A binder for this HxlR-family transcriptional regulator faces a mixed chemical surface. The largely helical site sets tryptophans, leucines and prolines beside acidic side chains, so a partner has to cover greasy groups without stranding charges away from water.

The target sequence is: MTRSRAQDPDVCGVTAAIAVIDGKWKTALLWVLESGPHRPGELRRQLPGLSEKVLTQTLREMEGDGLVHREVYDVRPLKTEYSLTPFGRDLSEALAPLSDWGHRRLERLAAAS

The starting minibinder, 74 residues long, is: DFEKYYDSGDYEKDGKTIHLLLVLSINVKTKKGLVIALNKKGEAVAILMFSKVEDPKAVIERAKLLIKTLMENQ

A model of the two together, with the target as the first chain:
């Protein structure tokens, strides 16, 4: 009896990791949240060009992937903060050397032209 | 928590000159950097992450070259 496709032994861990950072802003949000919890407005101020609609959708996806935690404080006015989970912090740390490699690739392309 | 540095640059794409505002943010504890390039509409057209920023001016100049390469290869 076969199990679900999520247990396919041929799935590469790199492919699985790429699937959770797909999109323009996920890596940038991980970067900002490395410094600690942020309210949604603070995230937008740190990431110019990020709309409220895109932020809300992106954070919902990241929460669903277990990368961020949303905390709602019972204060007035109601305060919501986002922070990295341990899983999200592990991913954020893993991305730094990959970004360095990507920049070296771009530099190689520039030098070859 | 973040230091900010600004610069701008002109880039050629599809026969047009595109003006970009570059915003470098540096996490003061980790020294990790993030550059966002914005067009005149305020839209982010490039986002670059740097694992360590020792010289912000040099990083911005490096970001300009990387953005040029990205624009030419898209």
């Amino acid at each position: 009896m076969t199990r679900s496709r999520a247990q396919d032994p041929d799935v590469c861990g790199v492919t699985a990791a790429i699937a959770v950072i797909d999109g323009k802003w996920k890596t940038a949000l991980l970067w900002v949240l490395e410094s600690g919890p942020h309210r949604p407005g603070e995230l937008r101020r740190q990431l110019p060009g990020l709309s409220e609609k895109v932020l809300t959708q992106t954070l919902r996806e990241m929460e669903g992937d277990g990368l961020v935690h949303r905390e709602v404080y019972d204060v007035r006015p109601l305060k919501t903060e986002y922070s990295l989970t341990p899983f999200g912090r592990d991913l954020s740390e893993a991305l730094a050397p990959l970004s360095d490699w990507g920049h070296r690739r771009l530099e190689r392309l520039a030098a070859a032209s | 928590d973040f230091e900010k540095y600004y610069d701008s640059g002109d880039y050629e794409k599809d026969g047009k000159t595109i003006h970009l505002l570059l915003v470098l943010s540096i996490n003061v504890k980790t020294k990790k950097g993030l550059v966002i390039a914005l067009n005149k509409k305020g839209e982010a057209v490039a986002i670059l992450m740097f694992s360590k920023v020792e010289d912000p001016k040099a990083v911005i100049e490096r970001a300009k070259l990387l953005i040029k390469t990205l624009m030419e290869n898209q």

The binder meets the site with four strands, nearby loops and a helix. Each candidate is made from the working design, the best so far, and compared with it. All structures and binding effects here are computed, and only experiments could confirm them.

The first candidate combines F2D and I26K. Binder Phe2, on the first strand, rests against the target's Trp31, Val32, Ser35 and Gln46, while Ile26, on the second, only grazes Trp31. With these substitutions, the binder is predicted to bind far less tightly. Neither new residue keeps a steady contact, and binder Lys4 loses its hydrogen bonds to Gln46. Losing the aromatic cover is one plausible cause, though either substitution could be responsible.

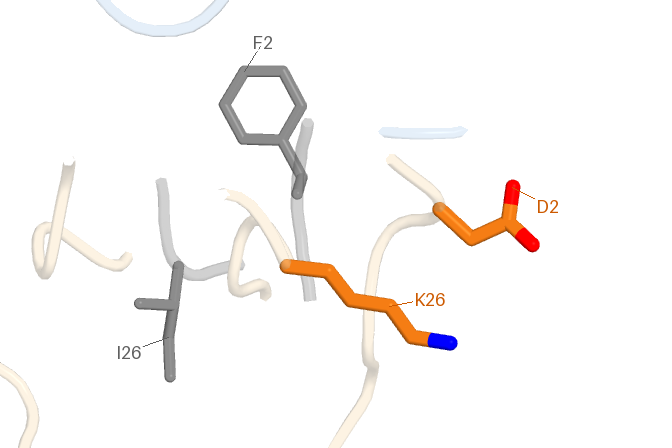
F2D and I26K, with the old binder laid onto the new pose, old side chains gray and new ones orange; target residues, blue in close-ups, are too distant to be drawn here. Throughout, dashed lines are the polar contacts of just the one model drawn; the text follows the consensus of the predictions, so the two can differ.

Next come N27S and K32I. Binder Asn27, on the second strand, brushes target Trp31 and Ser35, and Lys32, on the third, forms a salt bridge with target Glu34. Once this variant is considered, binding is expected to decrease. Both new residues lie against Trp31, and Ile32 adds a backbone hydrogen bond to it, but these gains probably fail to repay the lost charge pair.

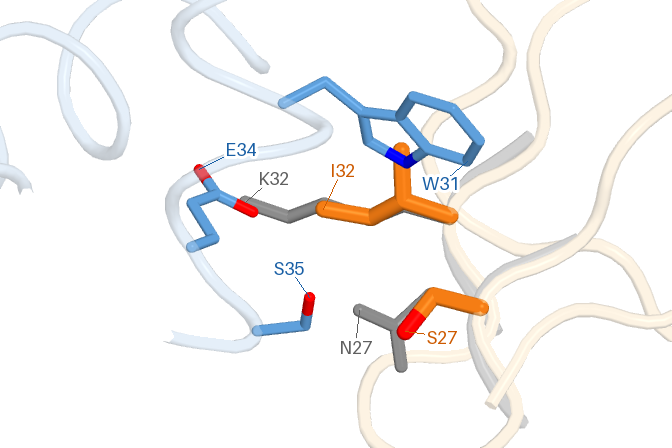
K32I and N27S with target Trp31, Glu34 and Ser35.

L34V and L38M alter the third strand, where Leu34 meets target Ala28 and Trp31, and Leu38 meets target Pro48. The pair greatly weakens predicted binding. Met38 still reaches Pro48, but Val34 loses Ala28, and binder Lys4 shifts its hydrogen bonding from target Gln46 to the Arg45 backbone. The shorter valine may leave a gap.

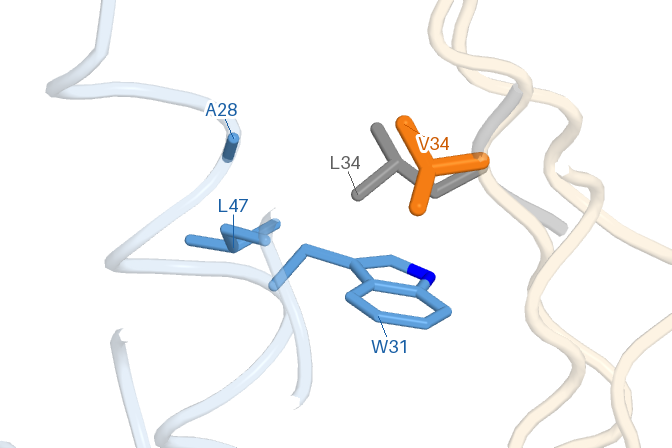
L34V with target Ala28, Trp31 and Leu47.

I26K now appears alone, replacing the binder isoleucine that skims target Trp31. It makes modelled binding much weaker. Lys26 finds no lasting partner, and binder Lys4 again lets go of target Gln46. Since the isoleucine contributes so little direct contact, it may instead support the binder's fold. This substitution could by itself account for the first candidate's result.

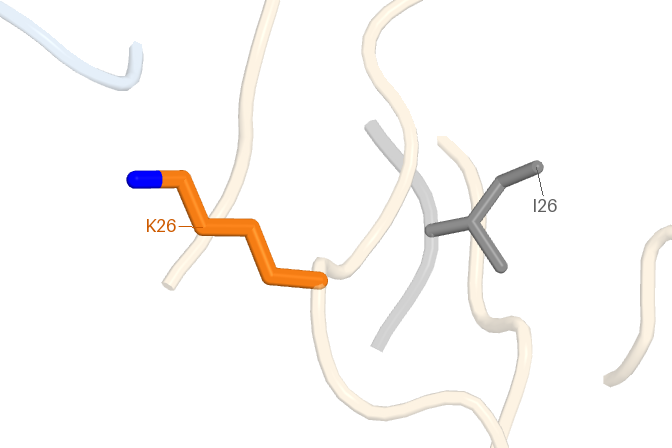
I26K, with the old binder laid onto the new pose and no target residue near enough to draw.

F50V and S51Y change the fourth strand's Phe50, which leans on target His103, and the adjoining loop's Ser51, which hydrogen-bonds to target Asp100. With both, the binder is predicted to hold less tightly. Tyr51 trades that bond for contact with target Ala96, Val50 scarcely reaches His103, and binder Met49 loses its backbone bond to target Ser99. Either substitution could loosen this edge.

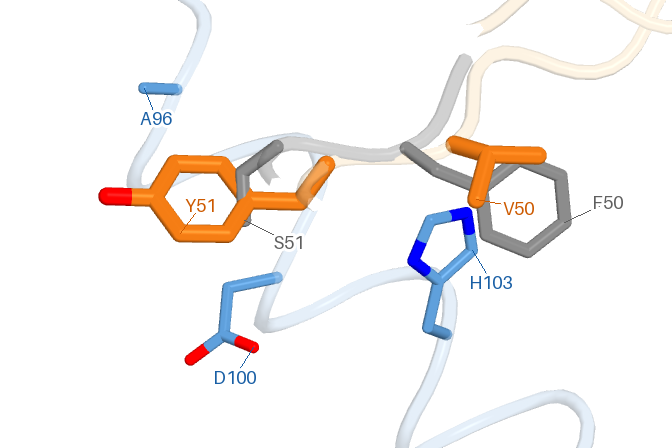
S51Y and F50V with target Ala96, Asp100 and His103.

The following candidate carries D1E and R62Q. Binder Asp1 lightly touches target Ser35, and Arg62, on the binder's helix, pairs with target Glu107. Binding is expected to stay about level, so the working design stands. Glu1 hydrogen-bonds to target Ser35 and His38, while Gln62 gives up the salt bridge. Gain and loss may cancel, or both may be minor.

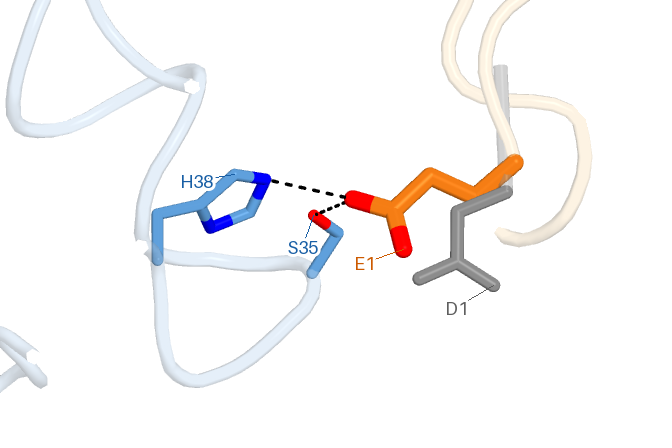
D1E with target Ser35 and His38.

S25F and F50L replace the second strand's Ser25, which sits against target Trp31, and the binder phenylalanine beside target His103. Together they sharply weaken computed binding. Phe25 spreads across target Trp31, Gln46 and Pro48, but binder Lys4 loses its bonds to Gln46 and Leu50 hardly meets His103. The added ring may crowd out an existing interaction.

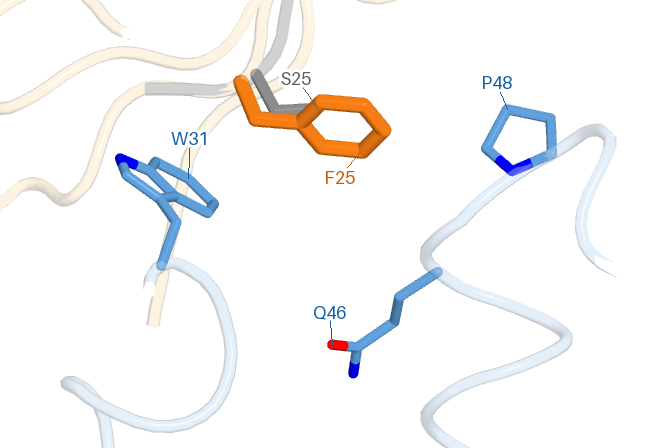
S25F with target Trp31, Gln46 and Pro48.

D1Q and K32R exchange the binder's terminal aspartate, just within reach of target Ser35, and the lysine paired with target Glu34. They make predicted binding stronger, and both enter the working design. Gln1 hydrogen-bonds to Ser35, and Arg32 keeps the salt bridge. The new bond or arginine's broader charged group could explain the gain.

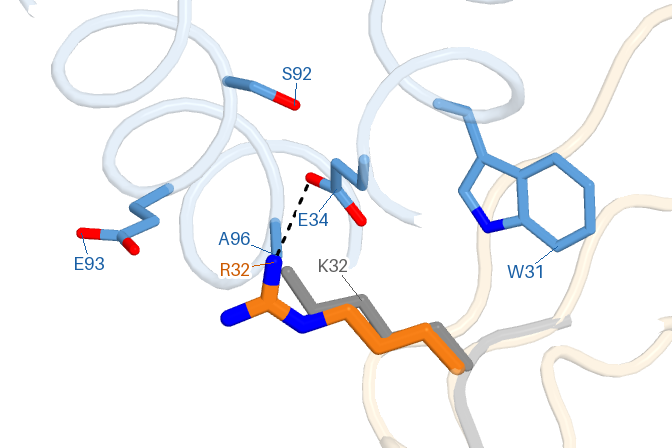
K32R with target Trp31, Glu34, Ser92, Glu93 and Ala96.

F2T and R32F replace the binder ring lying over target Trp31 and Val32 and the arginine facing target Glu34. With this pair, the binder is predicted to bind far less tightly. No reliable bound arrangement emerges, so new contacts cannot be described. Removing a hydrophobic anchor and a salt bridge together is a likely cause.

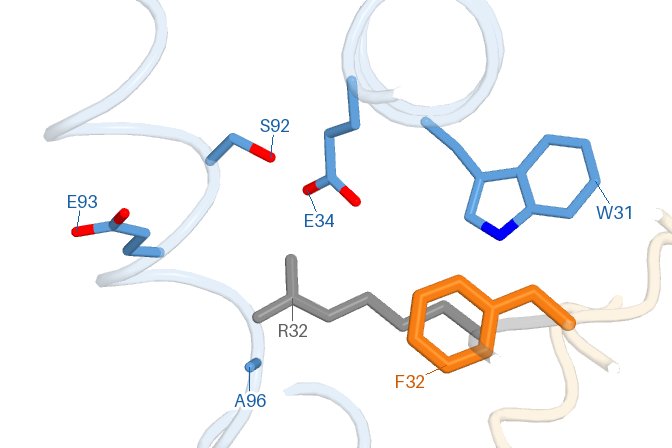
R32F with target Trp31, Glu34, Ser92, Glu93 and Ala96.

G33Y puts a ring on the third strand, where Gly33 has only glancing contact with target Trp31. Binding of this variant is expected to fall steeply. Tyr33 engages Trp31 no better, binder Lys4 loses a bond to target Gln46, and binder Thr69 moves from target Leu106 to Leu109. These scattered shifts suggest that a side chain here disturbs how the binder sits.

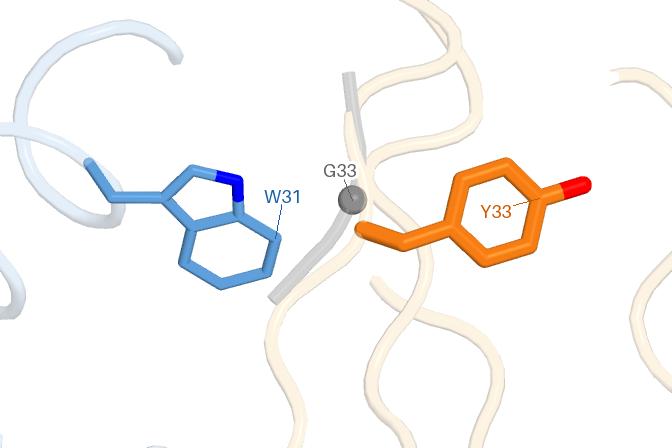
G33Y with target Trp31.

N27A and S51N arrive together. Binder Asn27 skirts target Trp31 and Ser35, while binder Ser51 now touches target Ala96 and hydrogen-bonds to Asp100. The substitutions strengthen modelled binding and are carried forward. Asn51 retains a bond to Asp100 and adds one to the Ala96 backbone, Ala27 stays peripheral, and binder Phe2 gains target His38. The amide's extra reach may help, though its share is not isolated.

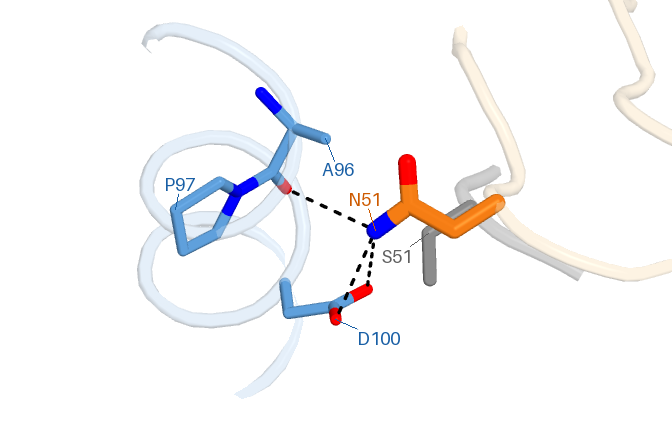
S51N with target Ala96, Pro97 and Asp100.

G33A and L66I alter the binder glycine near target Trp31 and the helix leucine lying against target His103 and Leu106. With them, the binder is predicted to bind less tightly. Ala33 still only grazes Trp31, and Ile66 keeps Leu106 but loses His103. Isoleucine's different branching may fit poorly, or even a methyl group may be unwelcome at position 33.

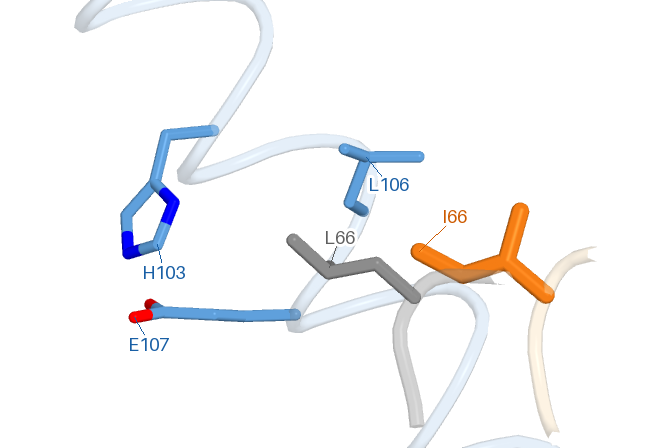
L66I with target His103, Leu106 and Glu107.

M49L and T69V follow. Met49, on the fourth strand, contacts target Thr27 and Trp31 and makes backbone hydrogen bonds to Ser99 and His103; binder Thr69 meets target Leu106. Binding is expected to remain roughly level, and neither is kept. Leu49 preserves the backbone bonds but loses Thr27, whereas Val69 adds target Leu109 and Ala110, possibly an even trade.

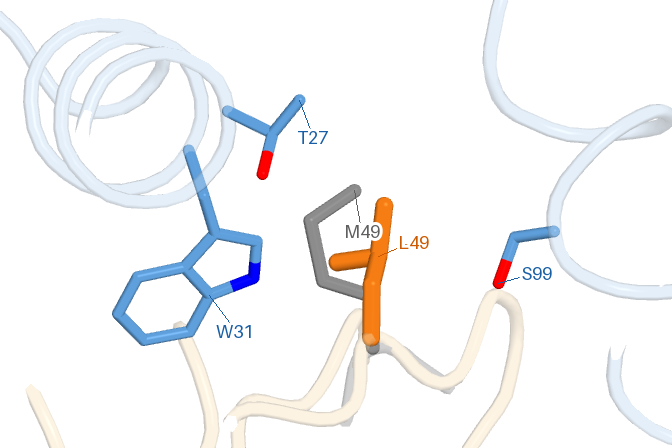
M49L with target Thr27, Trp31 and Ser99.

S25A and R32L replace the binder serine against target Trp31 and the arginine bridging to target Glu34. They greatly weaken predicted binding. Both new side chains contact Trp31, but the salt bridge disappears and binder Phe2 slips off target Ser35 and His38. As with isoleucine, a greasy residue at position 32 seems a poor exchange for positive charge.

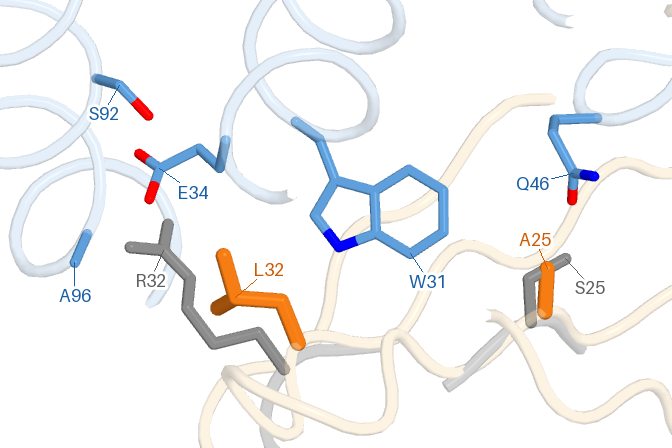
R32L and S25A with target Trp31, Glu34, Gln46, Ser92 and Ala96.

G33Q and L38A both fall on the third strand, at the glycine bordering target Trp31 and the leucine covering target Pro48. They make computed binding much weaker. Gln33 makes little contact, and Ala38 has no steady hold on the target. Uncovering the proline and adding bulk at position 33 may each contribute.

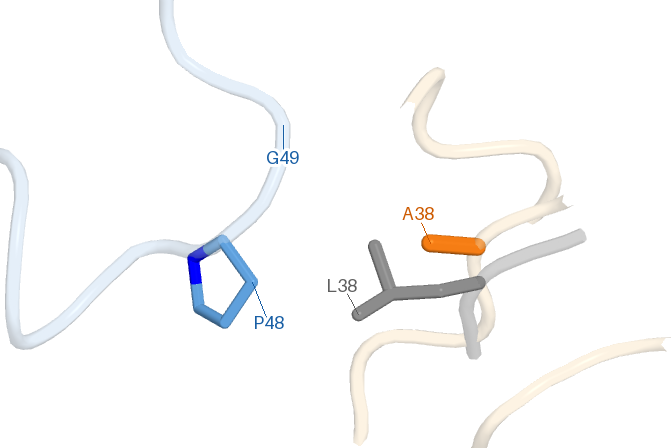
L38A with target Pro48 and Gly49.

F2L and L66Q change binder Phe2, which spans target Trp31, Val32, Ser35, His38 and Gln46, and binder Leu66, beside target His103 and Leu106. With these, the binder is predicted to hold far less tightly. Gln66 keeps its neighbours and adds a hydrogen bond to His103, but Leu2 retains only Trp31 and Gln46, and binder Lys4 loses its bonds to Gln46. Hydrophobicity alone probably cannot replace the broad ring.

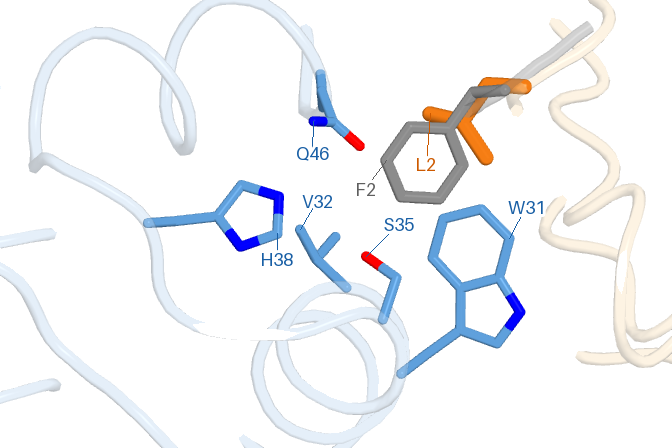
F2L with target Trp31, Val32, Ser35, His38 and Gln46.

M49R introduces a charge where the binder's methionine lies against target Thr27 and Trp31. Binding of this variant is expected to increase, and it becomes the working design. Arg49 keeps those contacts and the backbone bonds, reaches target Leu95, hydrogen-bonds to target Ser92 and the Thr27 backbone, and forms a salt bridge with target Glu34. Binder Arg32 also pairs with target Glu93, and binder Gly33 gains a backbone bond to Trp31. Arginine likely suits this spot because its stem covers nonpolar surface while its tip finds polar partners that methionine and leucine cannot use.

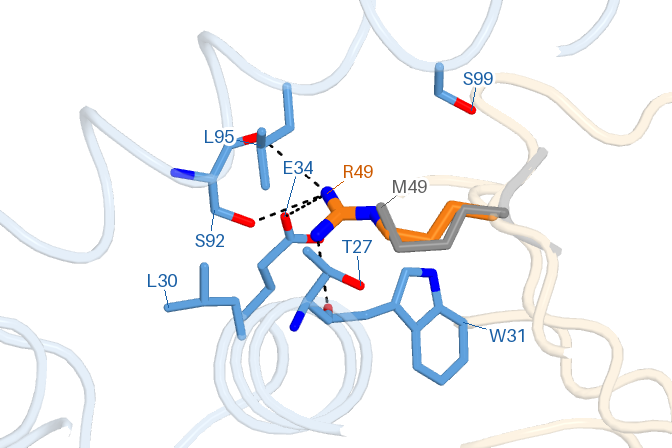
M49R with target Thr27, Leu30, Trp31, Glu34, Ser92, Leu95 and Ser99.

K4L and G33K replace the first strand's lysine, hydrogen-bonded to target Gln46, and the binder glycine whose backbone bonds to target Trp31. They severely weaken modelled binding. Both bonds vanish, Leu4 merely brushes target Arg45, and binder Phe2 leaves target Trp31, Val32 and Ser35. The first strand seems displaced, which either substitution might cause.

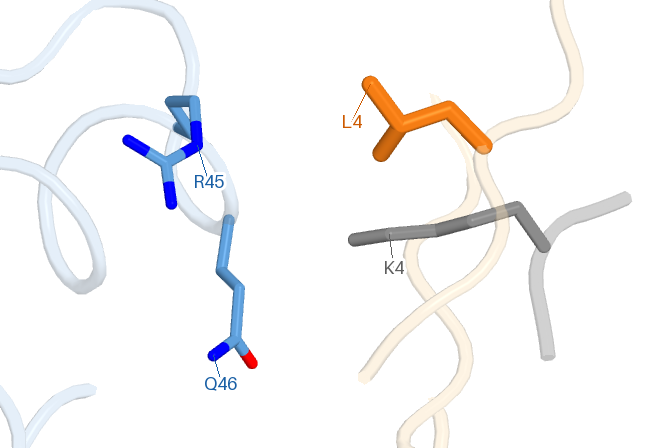
K4L with target Arg45 and Gln46.

F2I and R32D exchange the binder ring beside target Trp31 and Gln46 and the arginine paired with target Glu34 and Glu93. They make predicted binding far weaker. Ile2 only skims Trp31 and Gln46, while Asp32 touches Trp31 but brings negative charge close to Glu34. Lost coverage and repulsion probably compound each other.

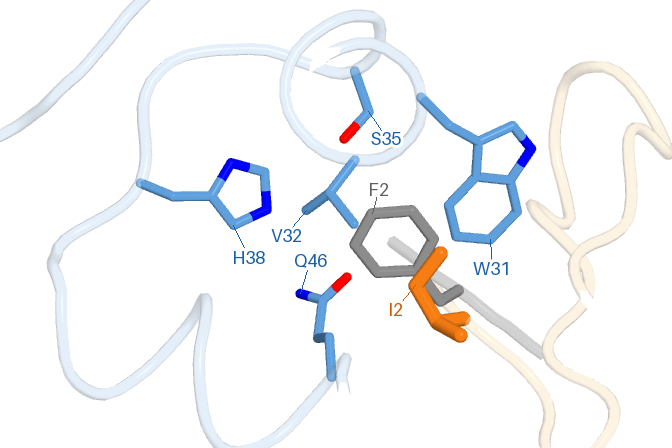
F2I with target Trp31, Val32, Ser35, His38 and Gln46.

The best design overall carries D1Q, N27A, K32R, M49R and S51N, and is predicted to bind far better than the starting binder.

Its sequence is: QFEKYYDSGDYEKDGKTIHLLLVLSIAVKTKRGLVIALNKKGEAVAILRFNKVEDPKAVIERAKLLIKTLMENQ

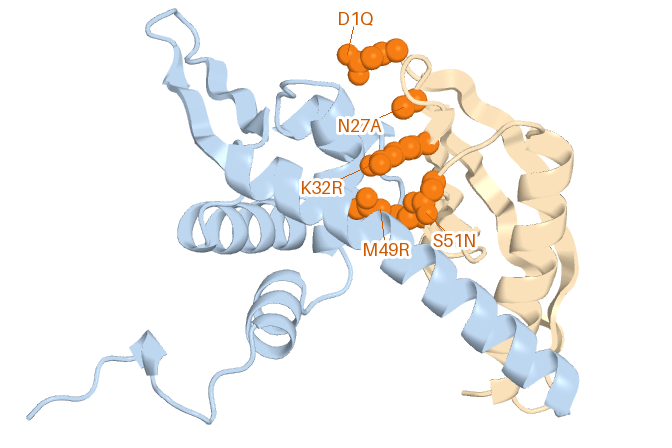
The whole final complex, with the target pale blue, the binder pale orange and the side chains that differ from the start as orange spheres.

The predictions favor a binder that surrounds target Trp31 closely and answers the neighbouring acids with positive charge. On the binder, that means aromatic Phe2, leucine at 34, a small residue such as serine at 25, and arginines at 32 and 49, with Arg49 the only gain traced to a single substitution. Binder Ile36, Leu38 and Ile47 supply nonpolar cover for the patch around target Trp25 and Pro48, while binder Phe50, Leu66 and Leu70 do so around target His103 and Leu106. At the edges, the favored side chains form hydrogen bonds: Lys4 to target Gln46, and Asn51 to target Ala96 and Asp100.

The predictions disfavor lysine at binder position 26 and bulk in place of Gly33. Less directly, since the evidence comes from paired substitutions, they also argue against removing the ring at 2 or 50, shortening the leucines at 34 and 38, and placing a greasy or acidic residue at 32. An added contact seldom seems to pay when it costs an established one.